# Side-chain changes in an antibody Fv against a thiamine-binding domain protein

The target is a bacterial thiamine-binding protein domain-containing protein.

Target sequence (residues cited without a prefix): MLAEIQVSPRPSGTDDDRYAHVDAAIAVIESSGLVHEVGAMGTTVQGSPDEIWPLLRAVHEATLAAGADGVTSVIKVGQARGDAGPSILDLVGKFRRGSGECAPAAD

Starting Fv (chains prefixed H: and L:, each numbered sequentially): VH: EVQLVESGAEVKKPGSSVKVSCKASGYTSELDAIHWVRQAPGQGLEWMGGILLVGDLTYYAQKFQGRVTITADESTSTAYMELSSLRSEDTAVYYCARINVFKTNAFDVWGQGTTVTVSS VL: QSALTQPASVSGSLGQSVTISCTGTSSDVENLKNLSWYQQHPGKAPNLMIYETTRASGVSNRFSGSKSGNTASLTISGLQAEDEADYYCSSLGPGYRHVFGGGTKLTVL

Predicted complex (target, then binder):
């Protein structure tokens, strides 16, 4: 299963750290050990449905836990029957120069 | 600063369950995760599982899947680990430890440990 | 059977340096994600010493960590008697799984 999540917390951070609340959401993804790719407009995560669905909630709520007054998130999910869908690397690996990998799972 | 205080030592019979508490005090965060690590006498550290407080995300080591349950009560700042169907091999010191995923992302605060003895 | 391999013991004399290795032996941990080092004195809880290559707060600069390929190293310089302890590495595997190495007993001669 693939999911892409873009969090838009209000505010995005503090006076001293402009994106602190966004960075808290990314830290939750990092703590999962799942294969992921941080993009300019969102973060893509790869895992099983039982790993991804609870993670999406935690990522969204992490911005509020970090101090945001509110958050709007855009979530896109892709899932194939029997978990037979492509990996992040399957989709983007052929377009990478000088690197053949996304941010790997802790494997 | 955060401190973790665990419940007292326990003596249990095979086949029973044990529930260890871990109370956090000081400055805490929903970006904290509370993990459980055990150590049998003369043995190394063994990760059992954890709970990330934001979203109540629980994770279990495969070895303990089905026997361990980890919960948290945020109103009392207390995490719990319950291990069921106890065997003599479960005799160990049980530590709780904190990870803040936004800071070090490592076990930077530890409880004092809870000794659980399983004897027939 | 830990997926992180450490030597069972190392020794060194007062004032010398020792290095403790930690090697990822499976595809789950060979990248050594979120690698950290812990010191444990007998009868006490572990203490965080190094996370990635950063010393934890209050840890002496005699302790340093490095990582290359599938192997991480903890180096202790200027050995003192209080450094005699057990040392563990830990890494994050896929699916939120944390793994500890088997531990290394450091003896100060």
């Amino acid at each position: 299963m693939l999911a892409e999540i873009q969090v838009s917390p209000r505010p995005s951070g503090t006076d001293d750290d402009r994106y602190a609340h966004v960075d808290a959401a990314i830290a939750v993804i990092e703590s999962s050990g799942l294969v992921h790719e941080v993009g300019a407009m969102g973060t893509t995560v790869q895992g099983s449905p039982d790993e991804i669905w609870p993670l999406l909630r935690a990522v969204h709520e992490a911005t509020l836990a970090a101090g945001a007054d509110g958050v709007t998130s855009v979530i896109k999910v892709g899932q194939a029957r029997g978990d037979a869908g492509p990996s992040i690397l399957d989709l983007v690996g052929k377009f990478r120069r000088g690197s053949g990998e996304c941010a790997p799972a802790a494997d | 600063e955060v401190q973790l205080v665990e419940s007292g030592a326990e003596v249990k019979k095979p086949g029973s369950s044990v529930k260890v508490s871990c109370k956090a005090s000081g400055y805490t965060s929903e970006l904290d995760a509370i993990h459980w690590v055990r150590q049998a006498p003369g043995q190394g550290l063994e990760w059992m599982g954890g709970i990330l407080l934001v979203g109540d995300l629980t994770y279990y080591a495969q070895k303990f899947q089905g026997r361990v349950t980890i919960t948290a009560d945020e109103s009392t700042s207390t995490a719990y680990m319950e291990l069921s169907s106890l065997r003599s091999e479960d005799t160990a010191v049980y530590y709780c430890a904190r990870i803040n995923v936004f800071k070090t992302n490592a076990f930077d605060v530890w409880g004092q440990g809870t000794t659980v003895t399983v004897s027939s | 059977q830990s997926a992180l391999t450490q030597p069972a013991s190392v020794s060194g004399s007062l004032g010398q340096s020792v290095t403790i290795s930690c090697t990822g032996t499976s595809s789950d941990v060979e990248n050594l994600k979120n690698l950290s080092w812990y010191q444990q004195h007998p009868g006490k809880a572990p203490n965080l010493m190094i996370y990635e290559t950063t010393r934890a707060s209050g840890v002496s600069n005699r302790f340093s960590g490095s990582k290359s390929g599938n192997t991480a190293s903890l180096t202790i310089s200027g050995l003192q008697a209080e450094d005699e302890a057990d040392y563990y590495c830990s890494s994050l595997g896929p699916g939120y799984r944390h793994v500890f190495g088997g531990g290394t007993k450091l003896t100060v001669l």

All structures here are predicted, and every statement about binding is computed from their interfaces rather than measured.

## CDR-H2 and CDR-L3

The first variant carries H:Leu53Phe, at a CDR-H2 residue with no consistent target contact. The change is predicted to be neutral for binding. The phenylalanine also stays clear of the target, which probably explains why its bulk matters little. The starting Fv remains the parent, the best design so far and the basis of the next variant.

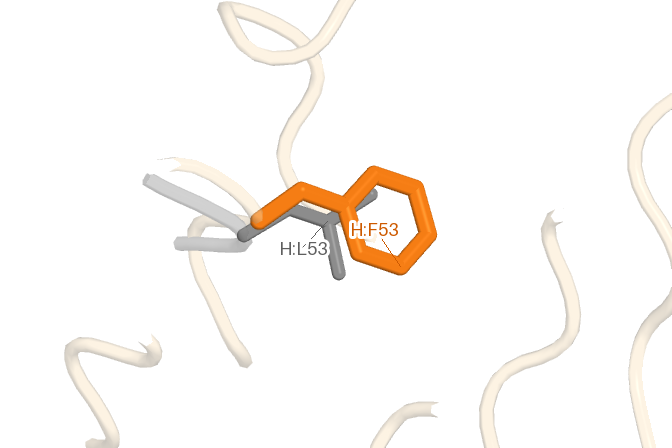
H:Leu53Phe, with the old side chain gray and the new one orange; target residues, blue in close-ups, are too distant to appear. Only one of the repeated predictions is pictured each time, with dashes for its possible hydrogen bonds; only those that persist from model to model count as bonds in the text.

L:Leu92Lys replaces a CDR-L3 leucine that rests against target Ser31 and Gly33. Introduced into the parent, it produces a large loss in predicted binding and is dropped. No reliable pose emerges, but a plausible cause is the cost of burying a charge beside residues that cannot neutralize it.

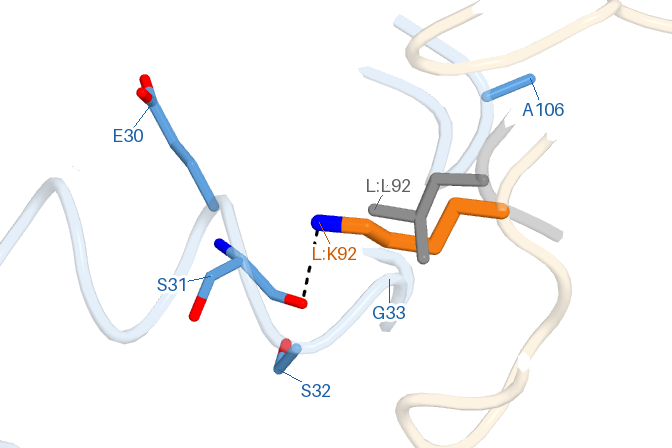
L:Leu92Lys beside target Glu30, Ser31, Ser32 and Gly33.

## CDR-L1 and the heavy-chain contacts with the helices

L:Asn31Thr alters a CDR-L1 residue that has no stable contact with the target. The variant is expected to bind about as strongly as the parent, which is retained. Threonine finds no partner either.

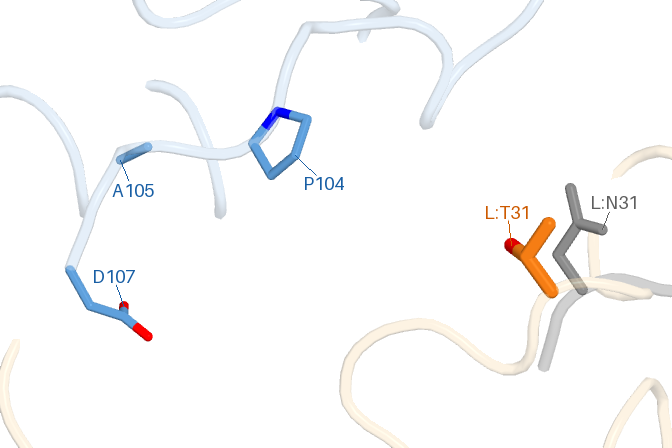
L:Asn31Thr with target Pro104, Ala105 and Asp107.

H:Leu57Ala + H:Phe102Tyr changes a CDR-H2 leucine lying against Pro54, Leu55 and Ala58, and a CDR-H3 phenylalanine covering Ala20, Asp23 and Ala24. In the prediction the pair seems to hurt binding severely, and it is discarded. The variant cannot be placed with confidence. Shortening the leucine may remove hydrophobic packing, or the added hydroxyl may fit poorly, but the effects cannot be separated.

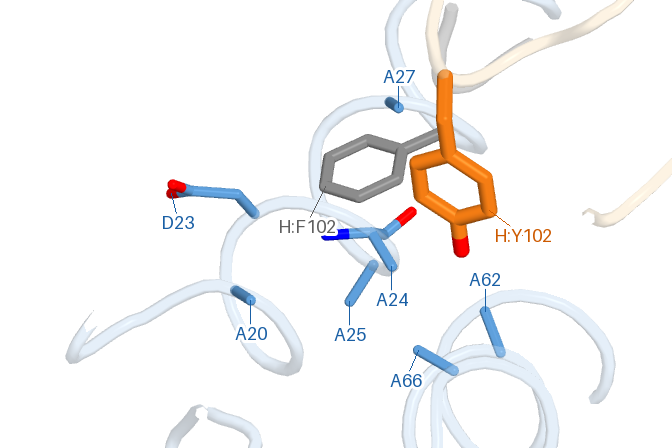
H:Phe102Tyr laid onto the parent's pose, with target Ala20, Asp23, Ala24 and Ala27.

L:Asn31Arg puts a long cationic side chain in place of the unengaged asparagine. It is predicted to leave binding about the same and is not kept. The arginine makes no lasting contact, and elsewhere H:Leu57 slips off Ala58 at no evident cost.

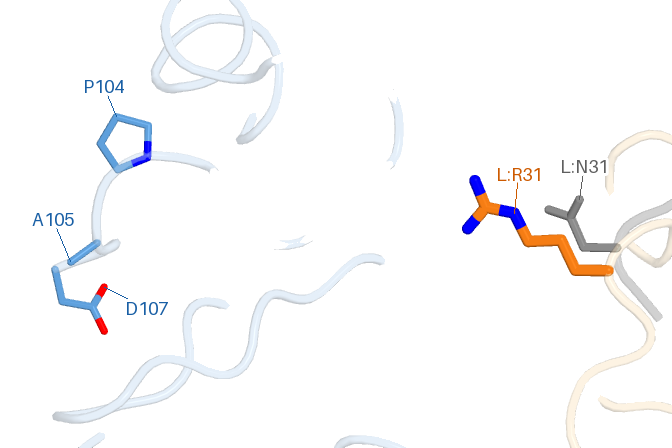
L:Asn31Arg with target Pro104, Ala105 and Asp107.

H:Val54Ile + H:Phe102Arg enlarges a CDR-H2 valine that touches Glu61 and replaces the ring over Ala20, Asp23 and Ala24. Together they produce no net change in computed binding, so the parent stands. The isoleucine reaches Ala58 as well as Glu61, while the arginine hydrogen-bonds to the Ala20 backbone and lies against Ala24. Both changes may be tolerated, or one may offset the other.

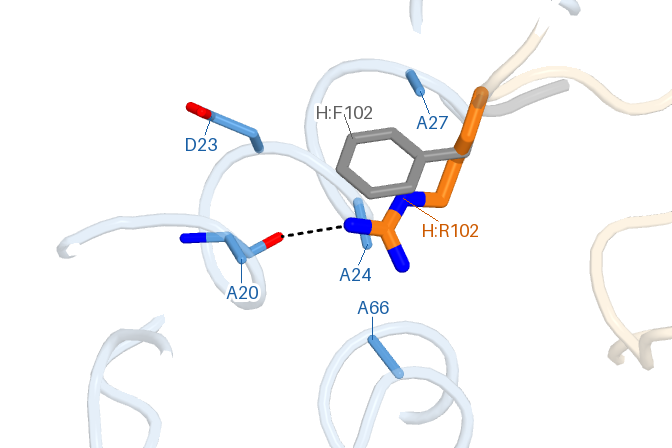
H:Phe102Arg among target Ala20, Asp23, Ala24, Ala27 and Ala66.

L:Asn31Lys places another positive charge where the asparagine has no steady partner. This variant is modelled to bind as well as the parent and is set aside. The lysine only grazes Pro104, probably too lightly to matter, and H:Leu57 again loses Ala58.

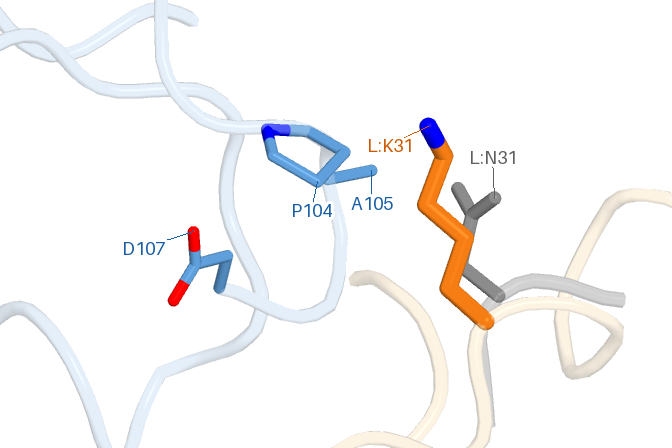
L:Asn31Lys with target Pro104, Ala105 and Asp107.

L:Asn31His exchanges the same free amide for an imidazole. This seems not to matter for predicted binding, and the asparagine stays. Histidine forms no persistent contact. Such indifference to size and charge suggests that the position lies outside the working interface.

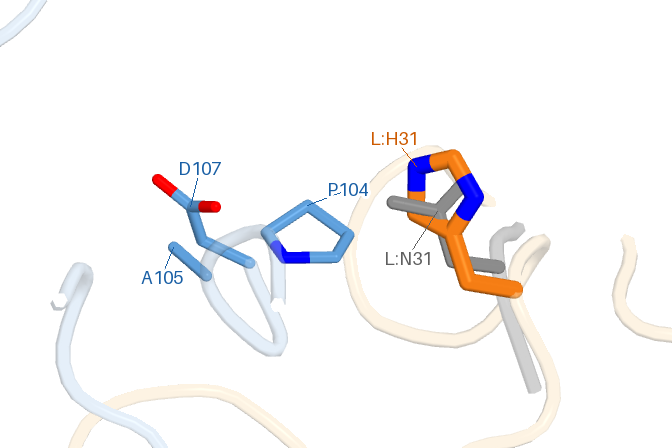
L:Asn31His with target Pro104, Ala105 and Asp107.

H:Val54Asn + H:Asn105Leu replaces the valine against Glu61 and a CDR-H3 asparagine that brushes Ser31. The combination is predicted to be strongly detrimental and is rejected. Without a dependable pose, its contacts are unknown. An amide may be costly to desolvate where valine sat, or leucine may not suit the space beside Ser31; neither change can be blamed alone.

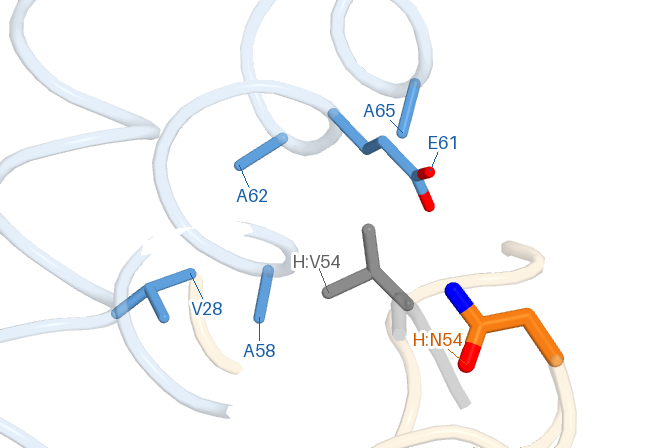
H:Val54Asn laid onto the parent's pose, with target Val28, Ala58, Glu61 and Ala62.

H:Val54Tyr + H:Leu57Asn alters the CDR-H2 contact with Glu61 along with the one spanning Pro54, Leu55 and Ala58. In the parent it produces a large loss of modelled binding, and it goes no further. The binding geometry is again uncertain. Tyrosine may crowd the helix, and asparagine is a poor match for a nonpolar patch. Both variants lacking H:Leu57 fare badly, which suggests, without isolating it, that this leucine matters.

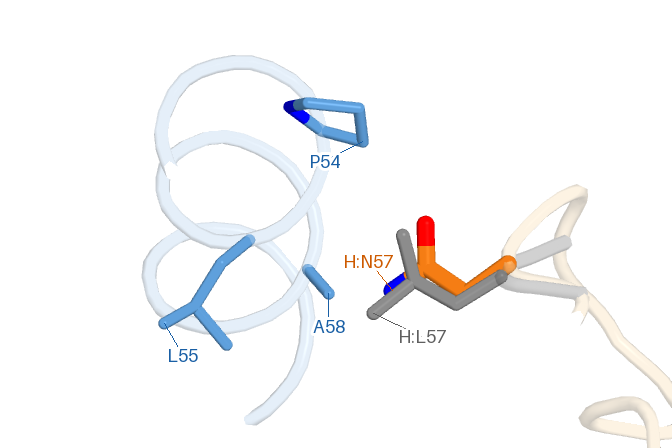
H:Leu57Asn laid onto the parent's pose, with target Pro54, Leu55 and Ala58.

## The heavy-chain rim, from Pro54 to Ala65

H:Glu30Lys reverses the charge of a CDR-H1 residue that only just reaches Ala65. The variant is predicted to bind more strongly and becomes the new parent. Lysine touches Ala65 just as lightly, and L:Tyr96 loses its packing against Ser31, so the contacts do not explain the gain. Longer-range electrostatics might, since this target helix carries the acidic Glu61.

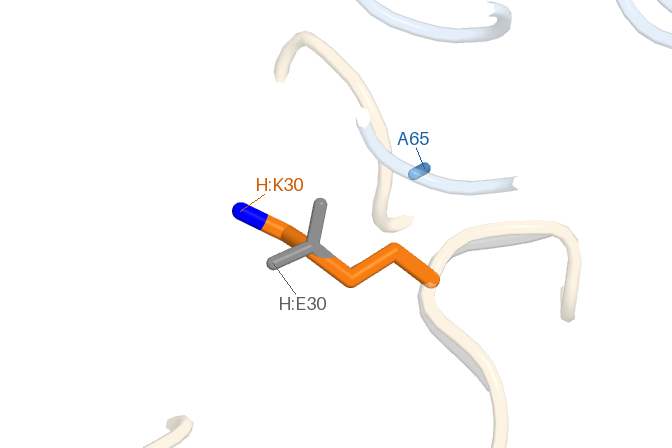
H:Glu30Lys beside target Ala65.

H:Gly55Asn adds a side chain to a CDR-H2 glycine that skims Ala58 and Glu61. It seems to hurt computed binding, and the glycine is kept. The asparagine hydrogen-bonds to the Pro54 backbone and meets Arg57 and Ala58, and L:Tyr96 regains Ser31, but H:Leu57 loses Leu55. That lost hydrophobic contact, or strain in a loop suited to glycine, may outweigh the additions.

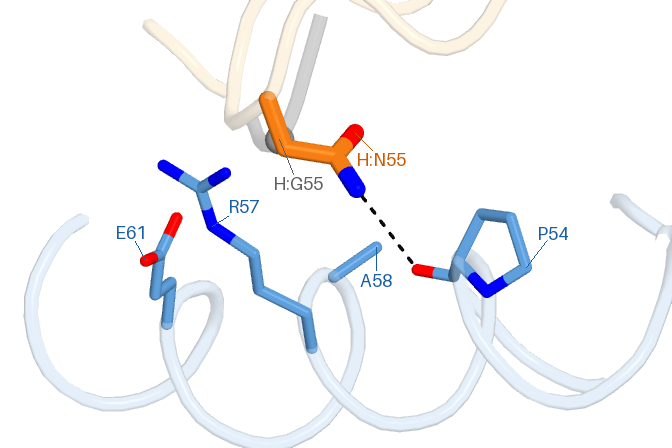
H:Gly55Asn with target Pro54, Arg57, Ala58 and Glu61.

## The Ala20 to Ser32 helix and its adjoining loop

L:Tyr96Phe removes the hydroxyl from a CDR-L3 residue that leans on Ser32 and shares a backbone-to-backbone hydrogen bond with it. The change is predicted to be beneficial and is carried forward. Phenylalanine preserves these interactions and also packs against Ser31 and Leu55. A wholly nonpolar ring probably settles more easily between the two target helices.

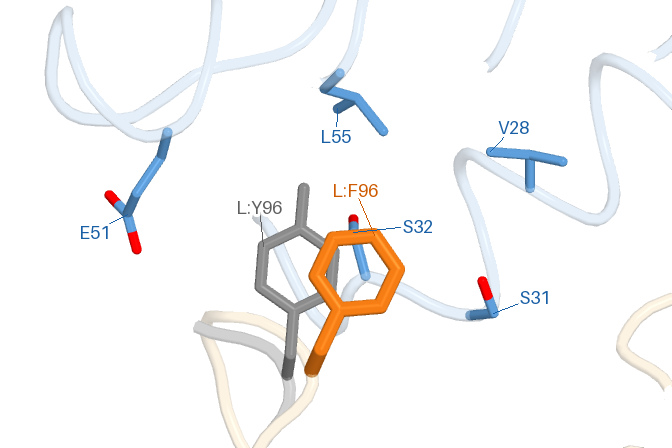
L:Tyr96Phe among target Val28, Ser31, Ser32, Glu51 and Leu55.

L:Asn34His changes a CDR-L1 asparagine with no regular target contact. It produces no net change in expected binding, and the parent is unchanged. The histidine reaches target Glu30 and Ser31, apparently too faintly to contribute.

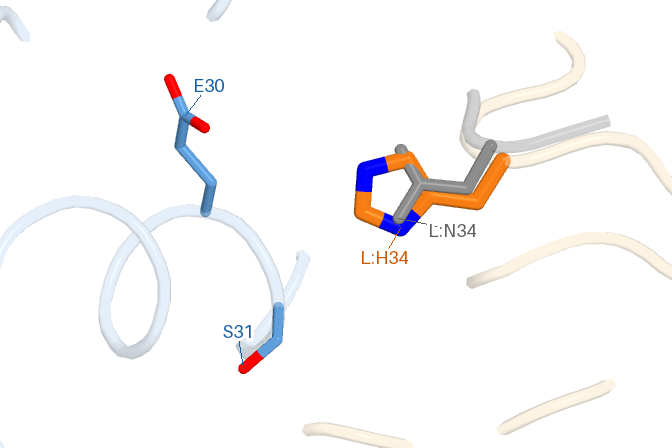
L:Asn34His beside target Glu30 and Ser31.

H:Val101Met lengthens a CDR-H3 side chain that, in this parent, sits against Val28 and Ser31. The variant is computed to bind less strongly and is dropped. Methionine adds Ala27 to those contacts and H:Lys30 settles onto Ala65, but H:Phe102 loses Ala20. The longer, more flexible chain may displace its neighbor or cost more to immobilize.

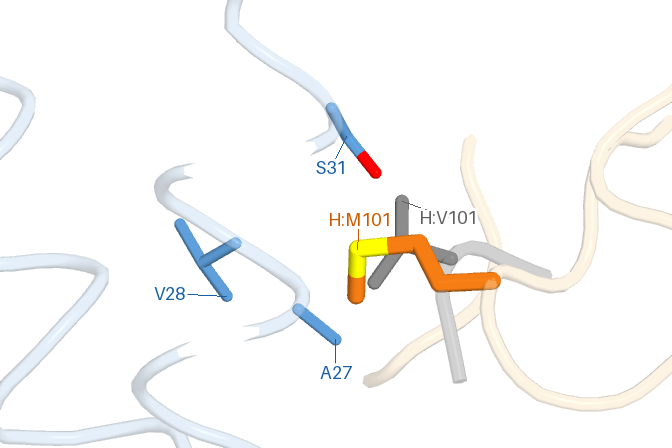
H:Val101Met with target Ala27, Val28 and Ser31.

H:Phe102Arg + L:Asn34His replaces the ring on Ala20, Asp23 and Ala24 together with the unengaged CDR-L1 asparagine. The pair seems to help predicted binding, and both changes enter the parent. L:His34 now packs against target Glu30 and hydrogen-bonds to it, while H:Arg102 only brushes Ala20, Ala24, Ala27 and Ala66. The histidine alone is neutral, as is the arginine alongside H:Val54Ile in an earlier parent, so the gain appears to depend on the combination. Perhaps releasing the ring lets the Fv shift enough for the histidine to engage.

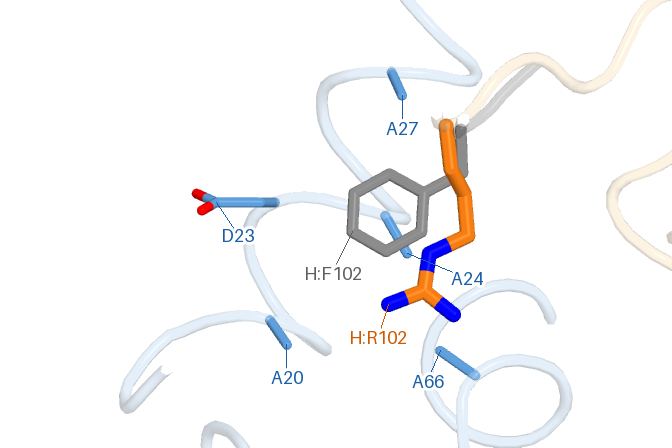
H:Phe102Arg with target Ala20, Asp23, Ala24, Ala27 and Ala66.

L:Gly93Thr adds a branched side chain to a CDR-L3 glycine in glancing contact with Ser32 and Gly33. It is predicted to be neutral and is not adopted. Threonine touches the same residues just as lightly, suggesting that it has room but nothing to grip.

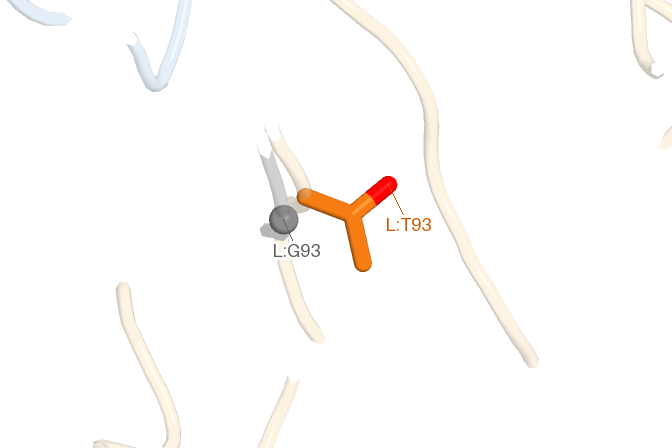
L:Gly93Thr, with no target residue near enough to be drawn.

## The interface as a whole

The best design carries H:Glu30Lys + H:Phe102Arg + L:Asn34His + L:Tyr96Phe. It is predicted to bind far better than the starting Fv, with a confidently modelled interface.

Its sequence: VH: EVQLVESGAEVKKPGSSVKVSCKASGYTSKLDAIHWVRQAPGQGLEWMGGILLVGDLTYYAQKFQGRVTITADESTSTAYMELSSLRSEDTAVYYCARINVRKTNAFDVWGQGTTVTVSS VL: QSALTQPASVSGSLGQSVTISCTGTSSDVENLKHLSWYQQHPGKAPNLMIYETTRASGVSNRFSGSKSGNTASLTISGLQAEDEADYYCSSLGPGFRHVFGGGTKLTVL

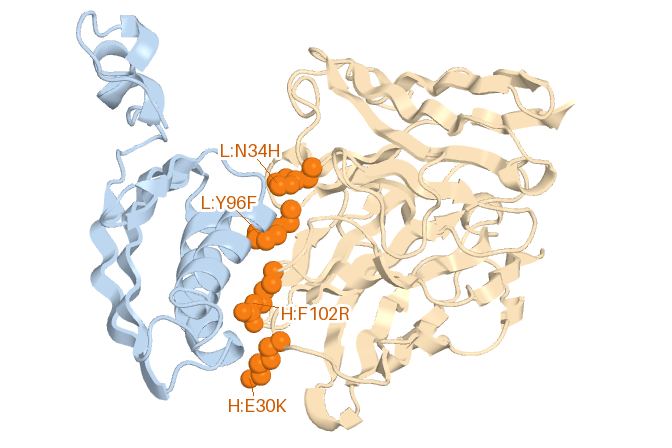
The final complex, with the target pale blue, the Fv pale orange and the side chains that differ from the start as orange spheres.

The predictions favor aliphatic side chains against the target's alanine-rich helices: H:Leu31 on Ala62, Ala65 and Ala66, H:Leu52 on Val28, H:Val54 on Glu61, and H:Leu57 on Pro54 and Ala58. Target Ser31 is surrounded by a compact H:Val101, a polar H:Asn105 and the nonpolar L:Leu92 and L:Phe96, whose ring also reaches Leu55 and is preferred to tyrosine. The backbones of L:Gly95 and L:Phe96 hydrogen-bond to that of Ser32. At the rim, the predictions prefer H:Lys30 to glutamate, and L:His34 against target Glu30 when H:Arg102 accompanies it.

They offer little for the changes tried at H:Leu53, L:Asn31 and L:Gly93. They disfavor lysine in place of L:Leu92, extra bulk as in H:Gly55Asn or H:Val101Met and, on the evidence of paired changes only, giving up H:Leu57 or making H:Val54 polar. Above all, they favor preserving the close nonpolar fit, since new contacts alone do not ensure stronger predicted binding.